# Fitting a helical minibinder to LprB

The putative lipoprotein LprB from Mycobacterium bovis poses a mixed chemical problem. Its binding site spans a sheet and nearby loops and helix, where acidic side chains, small polar groups and exposed hydrophobic residues lie close together. An 84-residue minibinder meets this surface mainly with helices 1 and 5. All structures and binding effects here are predicted by computation, not measured in a laboratory.

Target sequence: CSDSGDNKPGATIPSTPANAEGRHGPFFPQCGGVSDQTVTELTRVTGLVNTAKNSVGCQWLAGGGILGPHFSFSWYRGSPIGRERKTEELSRASVEDINIDGHSGFIAIGNEPSLGDSLCEVGIQFSDDFIEWSVSFSQKPFPPPCDIAKELTRQSIANSK

Starting binder: ASEARFKRRLKISINFLAQFLAENADEDDSDDVKDFIKLLQKFADNPSDELMKEILELAKKFPKLEEKQLFRDILALLPYLVNQ

The predicted pose of the binder on its target:
Amino acid sequence: CSDSGDNKPGATIPSTPANAEGRHGPFFPQCGGVSDQTVTELTRVTGLVNTAKNSVGCQWLAGGGILGPHFSFSWYRGSPIGRERKTEELSRASVEDINIDGHSGFIAIGNEPSLGDSLCEVGIQFSDDFIEWSVSFSQKPFPPPCDIAKELTRQSIANSK
Amino acid sequence: ASEARFKRRLKISINFLAQFLAENADEDDSDDVKDFIKLLQKFADNPSDELMKEILELAKKFPKLEEKQLFRDILALLPYLVNQ
């Protein structure tokens, strides 16, 4: 045991550990740890197919292809969330600050005249990394997209290591 | 509105395709892969008929990718975005 008398709030103990830089956030498992079943249950879109599934994220489409409902998880390592937020501000109906489980980021709403607020994206910062869930629907009816995006984000944070 | 939504989908899809190719590309394809991804990224930033034609021509070098839905979805977005 040891000790330590080093009072370092936030110190990993005891002995500062091996030389790991603290610039990256936690590890996110594939798809942010979210199953296909969970995406189906939350979005209420049946027939979803993973058209991309790799170490930087996952994409789900329905039978209508890329022009239909679209859901994605993205993990950006070493990438500034601020650039993403600025891009969203140029194109979305609203972009606002959000905090999920103690982590800061943005929530962005996309509007279409025939659909209303049918798109929501949540981005959350972790040191020099961020994750983003994008939830977009192509026809009514649909559940509230931001409730879905926030819940998917909450689950991914809980699944992170 | 619609243009921004589908430009975003294209950018997301390009990111996933780039990672898929990085994980599965043969060494012989490396430079062509990089050129293809750069063209797609350039198109996503500023769609044009000329860039679409270059992308479609270079895509012929990846015939096995026609089996991937992700690849076909990317190609389906190109003419939609040029006509905006």

Each design is compared with the template, the best sequence up to that point. Mutations are always in the binder.

## 1. Ile12→Lys, Asn15→Arg, Phe20→Asp

These helix 1 mutations together score above the starting binder, and the design becomes the template. Ile12 rests against target His70, whereas Lys12 forms a salt bridge with target Glu132 and hydrogen bonds to Ser72 and Ser74. Asp20 replaces a barely engaged ring and hydrogen bonds to target Asn54 and the Lys53 backbone. Arg15 finds no steady partner. Better polar pairing may explain the gain, but the binder also shifts position, and no mutation can be credited alone.

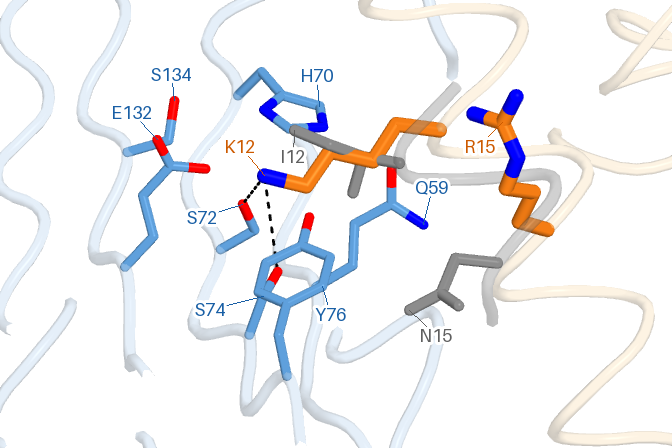
Ile12→Lys and Asn15→Arg near target His70, Ser74, Tyr76 and Glu132, with old side chains gray, new ones orange and target residues blue. Only one of the repeated predictions is pictured each time, with dashes for its possible hydrogen bonds; a bond that most other predictions lack is treated as absent in the text.

## 2. Arg5→Asp, Gln69→Ile, Leu75→Ile

This combination is predicted to destabilize the complex and is dropped. On helix 1, Arg5 pairs with target Glu112, lies against Leu119 and donates hydrogen bonds nearby. Asp5 pairs with target Arg92 instead, but brings negative charge close to Glu112. On helix 5, position 69 still touches target Gly64, and position 75 has no lasting contact. The charge reversal is therefore the likeliest cause.

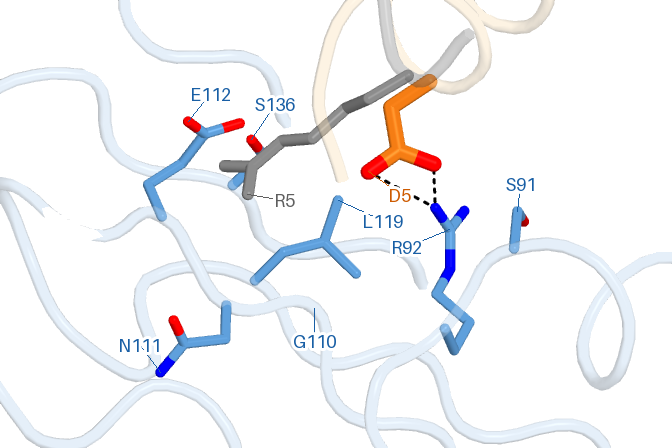
Arg5→Asp beside target Arg92, Glu112 and Leu119.

## 3. Arg8→Lys, Leu77→Val

The design scores above the template, and both mutations are carried forward. Lys8, on helix 1, keeps the salt bridges to target Glu84 and Glu88 and hydrogen bonds to Thr87 in place of Ser91. On helix 5, Leu77 only grazes target Ile66, while Val77 settles against both Ile66 and Leu67. Binder Lys12 also gains a salt bridge to target Glu121. Either hydrophobic fit or rearranged charge pairing could be responsible.

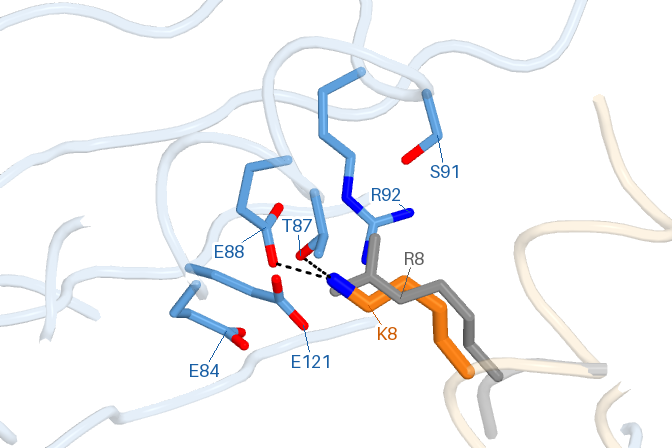
Arg8→Lys among target Glu84, Thr87, Glu88 and Ser91.

## 4. Ser2→Tyr

This mutation scores level with the template, which is retained. Ser2, in the binder's opening loop, only brushes target Glu112, and Tyr2 makes no stable contact. The ring seems to have no surface to lie against.

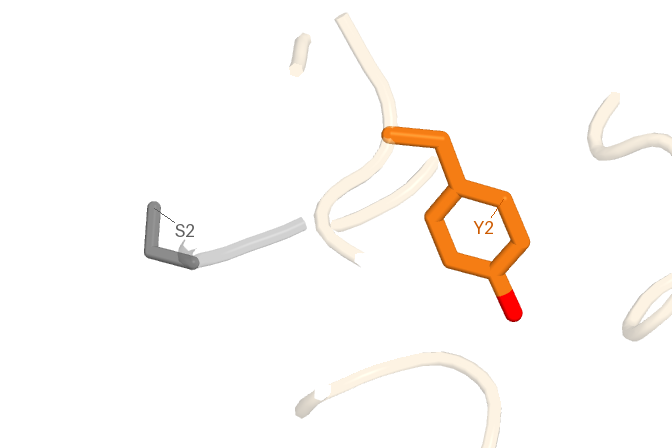
Ser2→Tyr, with the old binder overlaid on the new pose and no target residue near enough to draw.

## 5. Arg5→Asp, Ser13→Phe, Asp73→Glu

Together these score below the template and are not kept. Asp5 again trades attraction to target Glu112 for repulsion, while pairing with Arg92. Phe13, on helix 1, replaces a hydrogen bond to target Gln59 with packing against Gln59, Leu61 and Ile66. On helix 5, position 73 moves from target Leu61 to Gly65 and the Ile66 backbone. Position 5 is again suspect, and may mask the effects of the others.

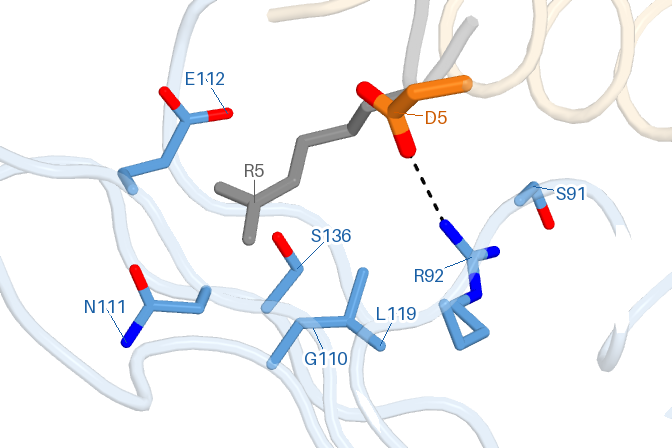
Arg5→Asp with target Arg92, Glu112 and Ser136.

## 6. Ala22→Leu, Leu70→Met

Predicted stability is essentially unchanged, so the template stays. Position 22, on helix 1, has no steady contact in either form. Met70, on helix 5, keeps leucine's contact with target Thr51 and adds Leu61 and a backbone hydrogen bond to Gly64. Binder Arg9 meanwhile loses its hold on target Ile66 and Gly68, possibly cancelling any benefit.

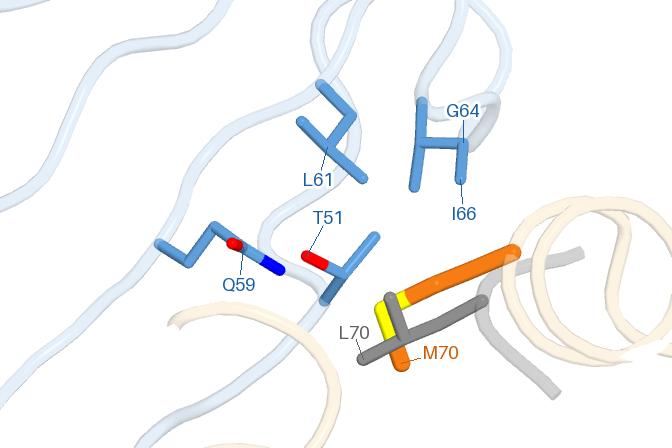
Leu70→Met near target Thr51, Leu61 and Gly64, with the old binder overlaid on the new pose.

## 7. Arg5→Asp

Alone, this mutation scores far below the template and is discarded. The salt bridge to target Glu112, the packing against Leu119 and the hydrogen bond to Ser118 all disappear, and a new bridge to Arg92 does not compensate. This patch appears to suit arginine, which combines positive charge, hydrogen bond donors and a long stem for packing. Aspartate offers none of these.

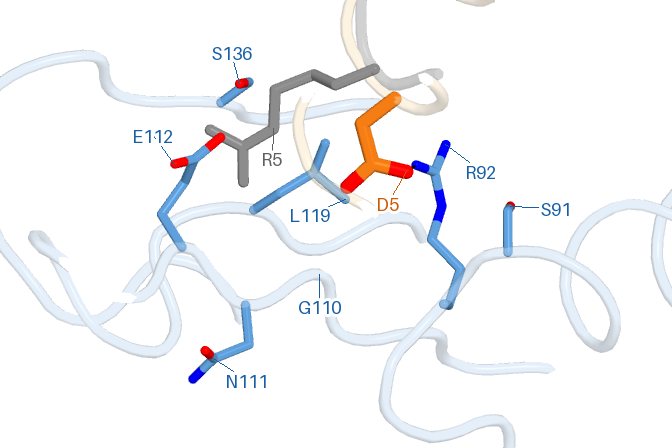
Arg5→Asp amid target Arg92, Glu112 and Leu119.

## 8. Ala1→Ser

The mutation is predicted to destabilize the complex strongly, and Ala1 stays. Both versions of this terminal loop residue make only glancing contact with target Glu112. Elsewhere, binder Arg9 loses a hydrogen bond to target Ser136 and binder Lys12 its bridge to target Glu121, but other contacts form. The contacts do not explain so large a drop.

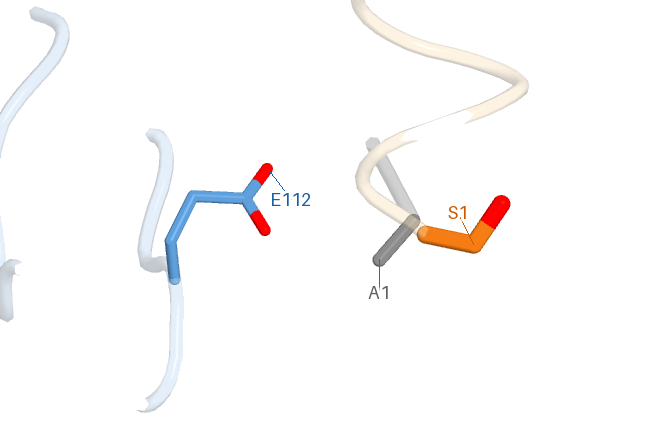
Ala1→Ser near target Glu112.

## 9. Lys8→Arg

Restoring arginine scores far below the template, so Lys8 is kept. Either residue pairs with target Glu84 and Glu88 and sits near the like-charged Arg92. The hydrogen bond to target Thr87 becomes simple packing, and binder Lys12 loses target Glu121. The bulkier arginine may disturb the neighboring Lys12, though these changes look modest for the size of the loss.

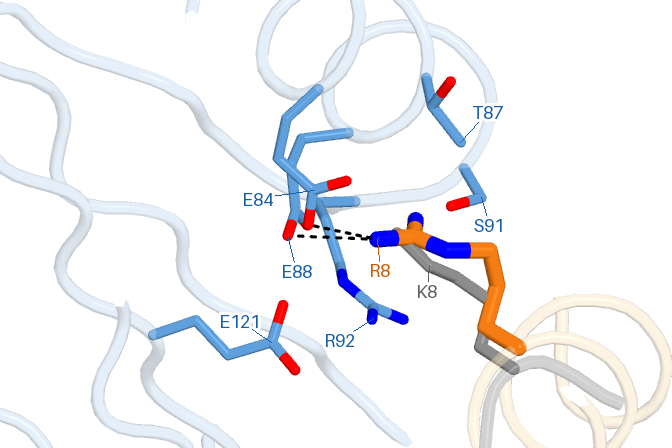
Lys8→Arg beside target Glu84, Thr87, Glu88 and Glu121.

## 10. Phe6→Ile, Gln19→Glu, Val77→Ala

This design roughly ties with the template and is not adopted. On helix 1, Ile6 touches target Leu67 as phenylalanine does, and Glu19 preserves glutamine's contacts with target Asn54, Ser55 and Val56. The smaller Ala77 reaches target Ile66 but no longer Leu67. Small opposing effects could be hidden in the tie.

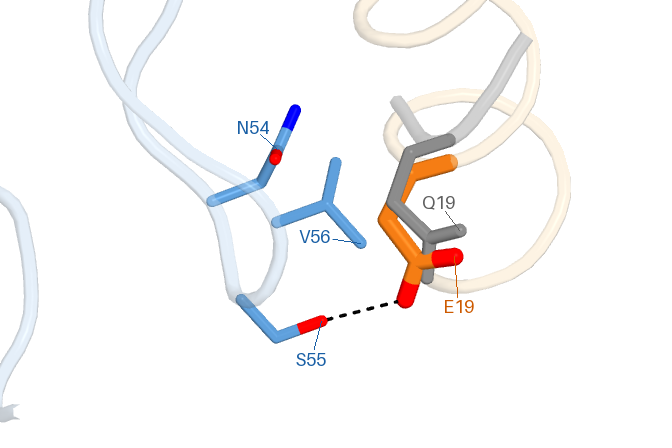
Gln19→Glu against target Asn54, Ser55 and Val56.

## 11. Lys8→Arg, Lys12→Arg

The pair scores about the same as the template, which keeps its lysines. Arg8 bridges to target Glu84 but not Glu88. Arg12 retains target Glu121 and Glu132 and also reaches Glu84, Glu88 and Ser134, though it nears Arg92. Set beside design 9, this suggests that Arg12's broad guanidinium group offsets the cost of Arg8 by spanning the acidic cluster.

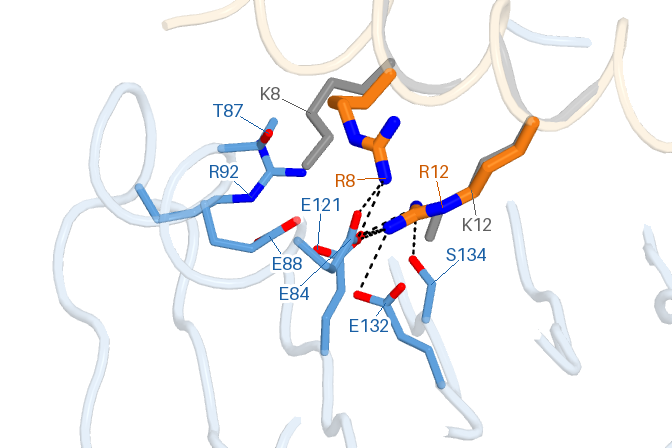
Lys8→Arg and Lys12→Arg among target Glu84, Glu88, Glu121 and Glu132.

## 12. Val77→Ile

No clear change in stability is predicted, and Val77 remains. Isoleucine keeps the contact with target Ile66 but loses Leu67. This hydrophobic patch seems to tolerate the extra carbon without rewarding it.

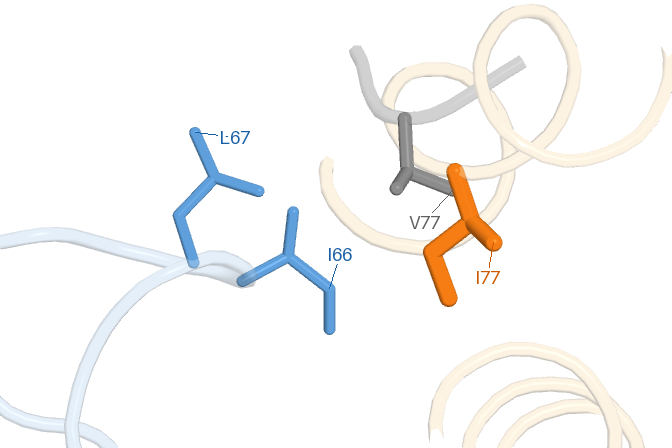
Val77→Ile next to target Ile66 and Leu67.

## 13. Gln19→Glu

By itself, this mutation scores on a par with the template and is set aside. Both side chains lie against target Asn54 and Val56 and hydrogen bond to Ser55. Their similar shape and shared ability to accept a hydrogen bond probably matter more than charge.

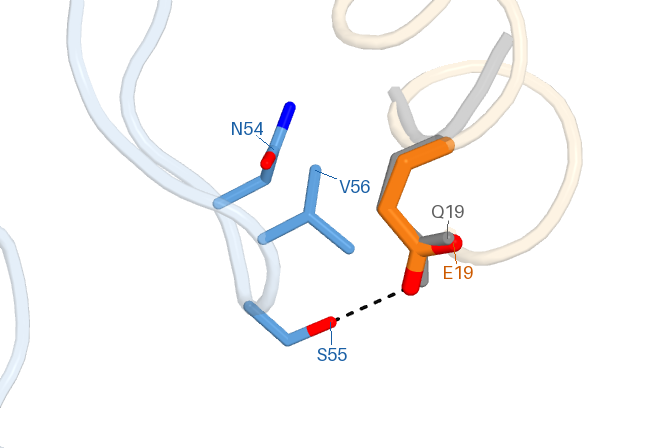
Gln19→Glu alongside target Asn54, Ser55 and Val56.

## 14. Phe6→Ile

This mutation is predicted to stabilize the complex slightly and enters the template. Phe6 touches target Leu67, while Ile6 meets both Ile66 and Leu67. Binder Arg5 gains a hydrogen bond to the target's Gly110 backbone, and binder Arg9 to its Leu67 backbone and Ser138. The compact side chain may fit this loop better, although the benefit is small and does not show in design 10's combination.

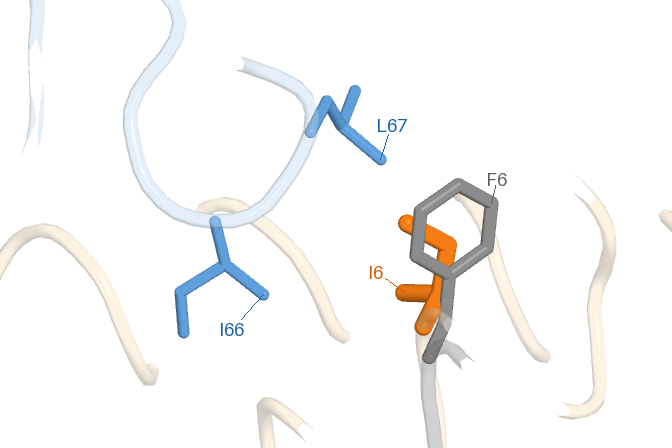
Phe6→Ile against target Ile66 and Leu67.

## 15. Ala1→Lys, Arg15→Tyr

These mutations score below the template and are left out. Lys1 reaches target Leu67 and Ser138, where alanine is hardly engaged. Tyr15 keeps arginine's packing against target Val56 and Tyr76 and its hydrogen bond to the Trp75 backbone, but loses the one to Val56. Binder Ser2 and Arg5 also lose hydrogen bonds. Either mutation could account for the decline.

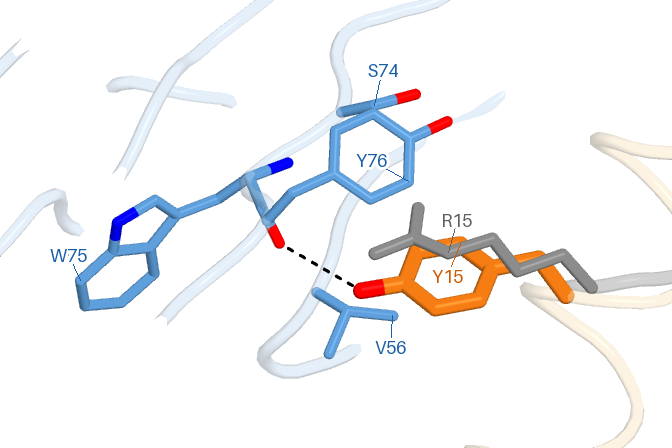
Arg15→Tyr near target Val56, Trp75 and Tyr76.

## What the predictions favor

The best overall is design 14, which carries Phe6→Ile, Arg8→Lys, Ile12→Lys, Asn15→Arg, Phe20→Asp and Leu77→Val. It scores far above the starting binder, and its interface is predicted with confidence.

Final binder: ASEARIKKRLKKSIRFLAQDLAENADEDDSDDVKDFIKLLQKFADNPSDELMKEILELAKKFPKLEEKQLFRDILAVLPYLVNQ

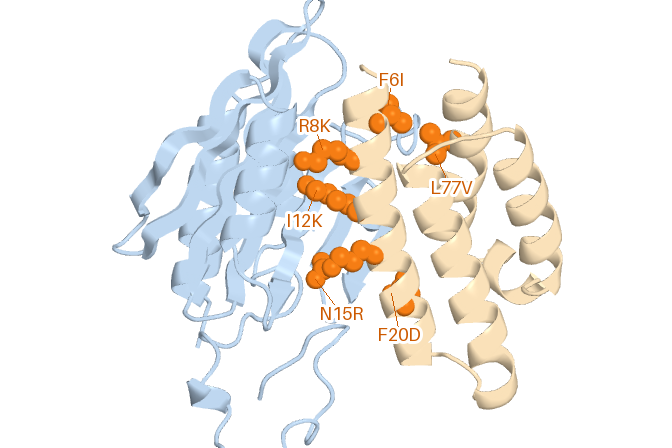
The final complex, with the target pale blue, the binder pale orange and side chains that differ from the start as orange spheres.

The predictions favor a positively charged face on helix 1. Binder Arg5 pairs with target Glu112, and binder Lys12 with target Glu121 and Glu132, while the binder's Arg9 and Arg15 hydrogen bond to target backbone. Further along, binder Phe16 lies across the sheet around target Gly57, and polar side chains at binder positions 13, 19, 20 and 23 meet target Gln59, Asn54 and Ser55. Compact hydrophobic residues at binder positions 6 and 77 suit target Ile66 and Leu67, with some latitude in size.

Added bulk at binder positions 2, 22 and 70 brings no predicted gain in the designs tried. The binder changes to avoid are aspartate at position 5, arginine at position 8 while position 12 is lysine and, for reasons that remain unclear, serine at position 1.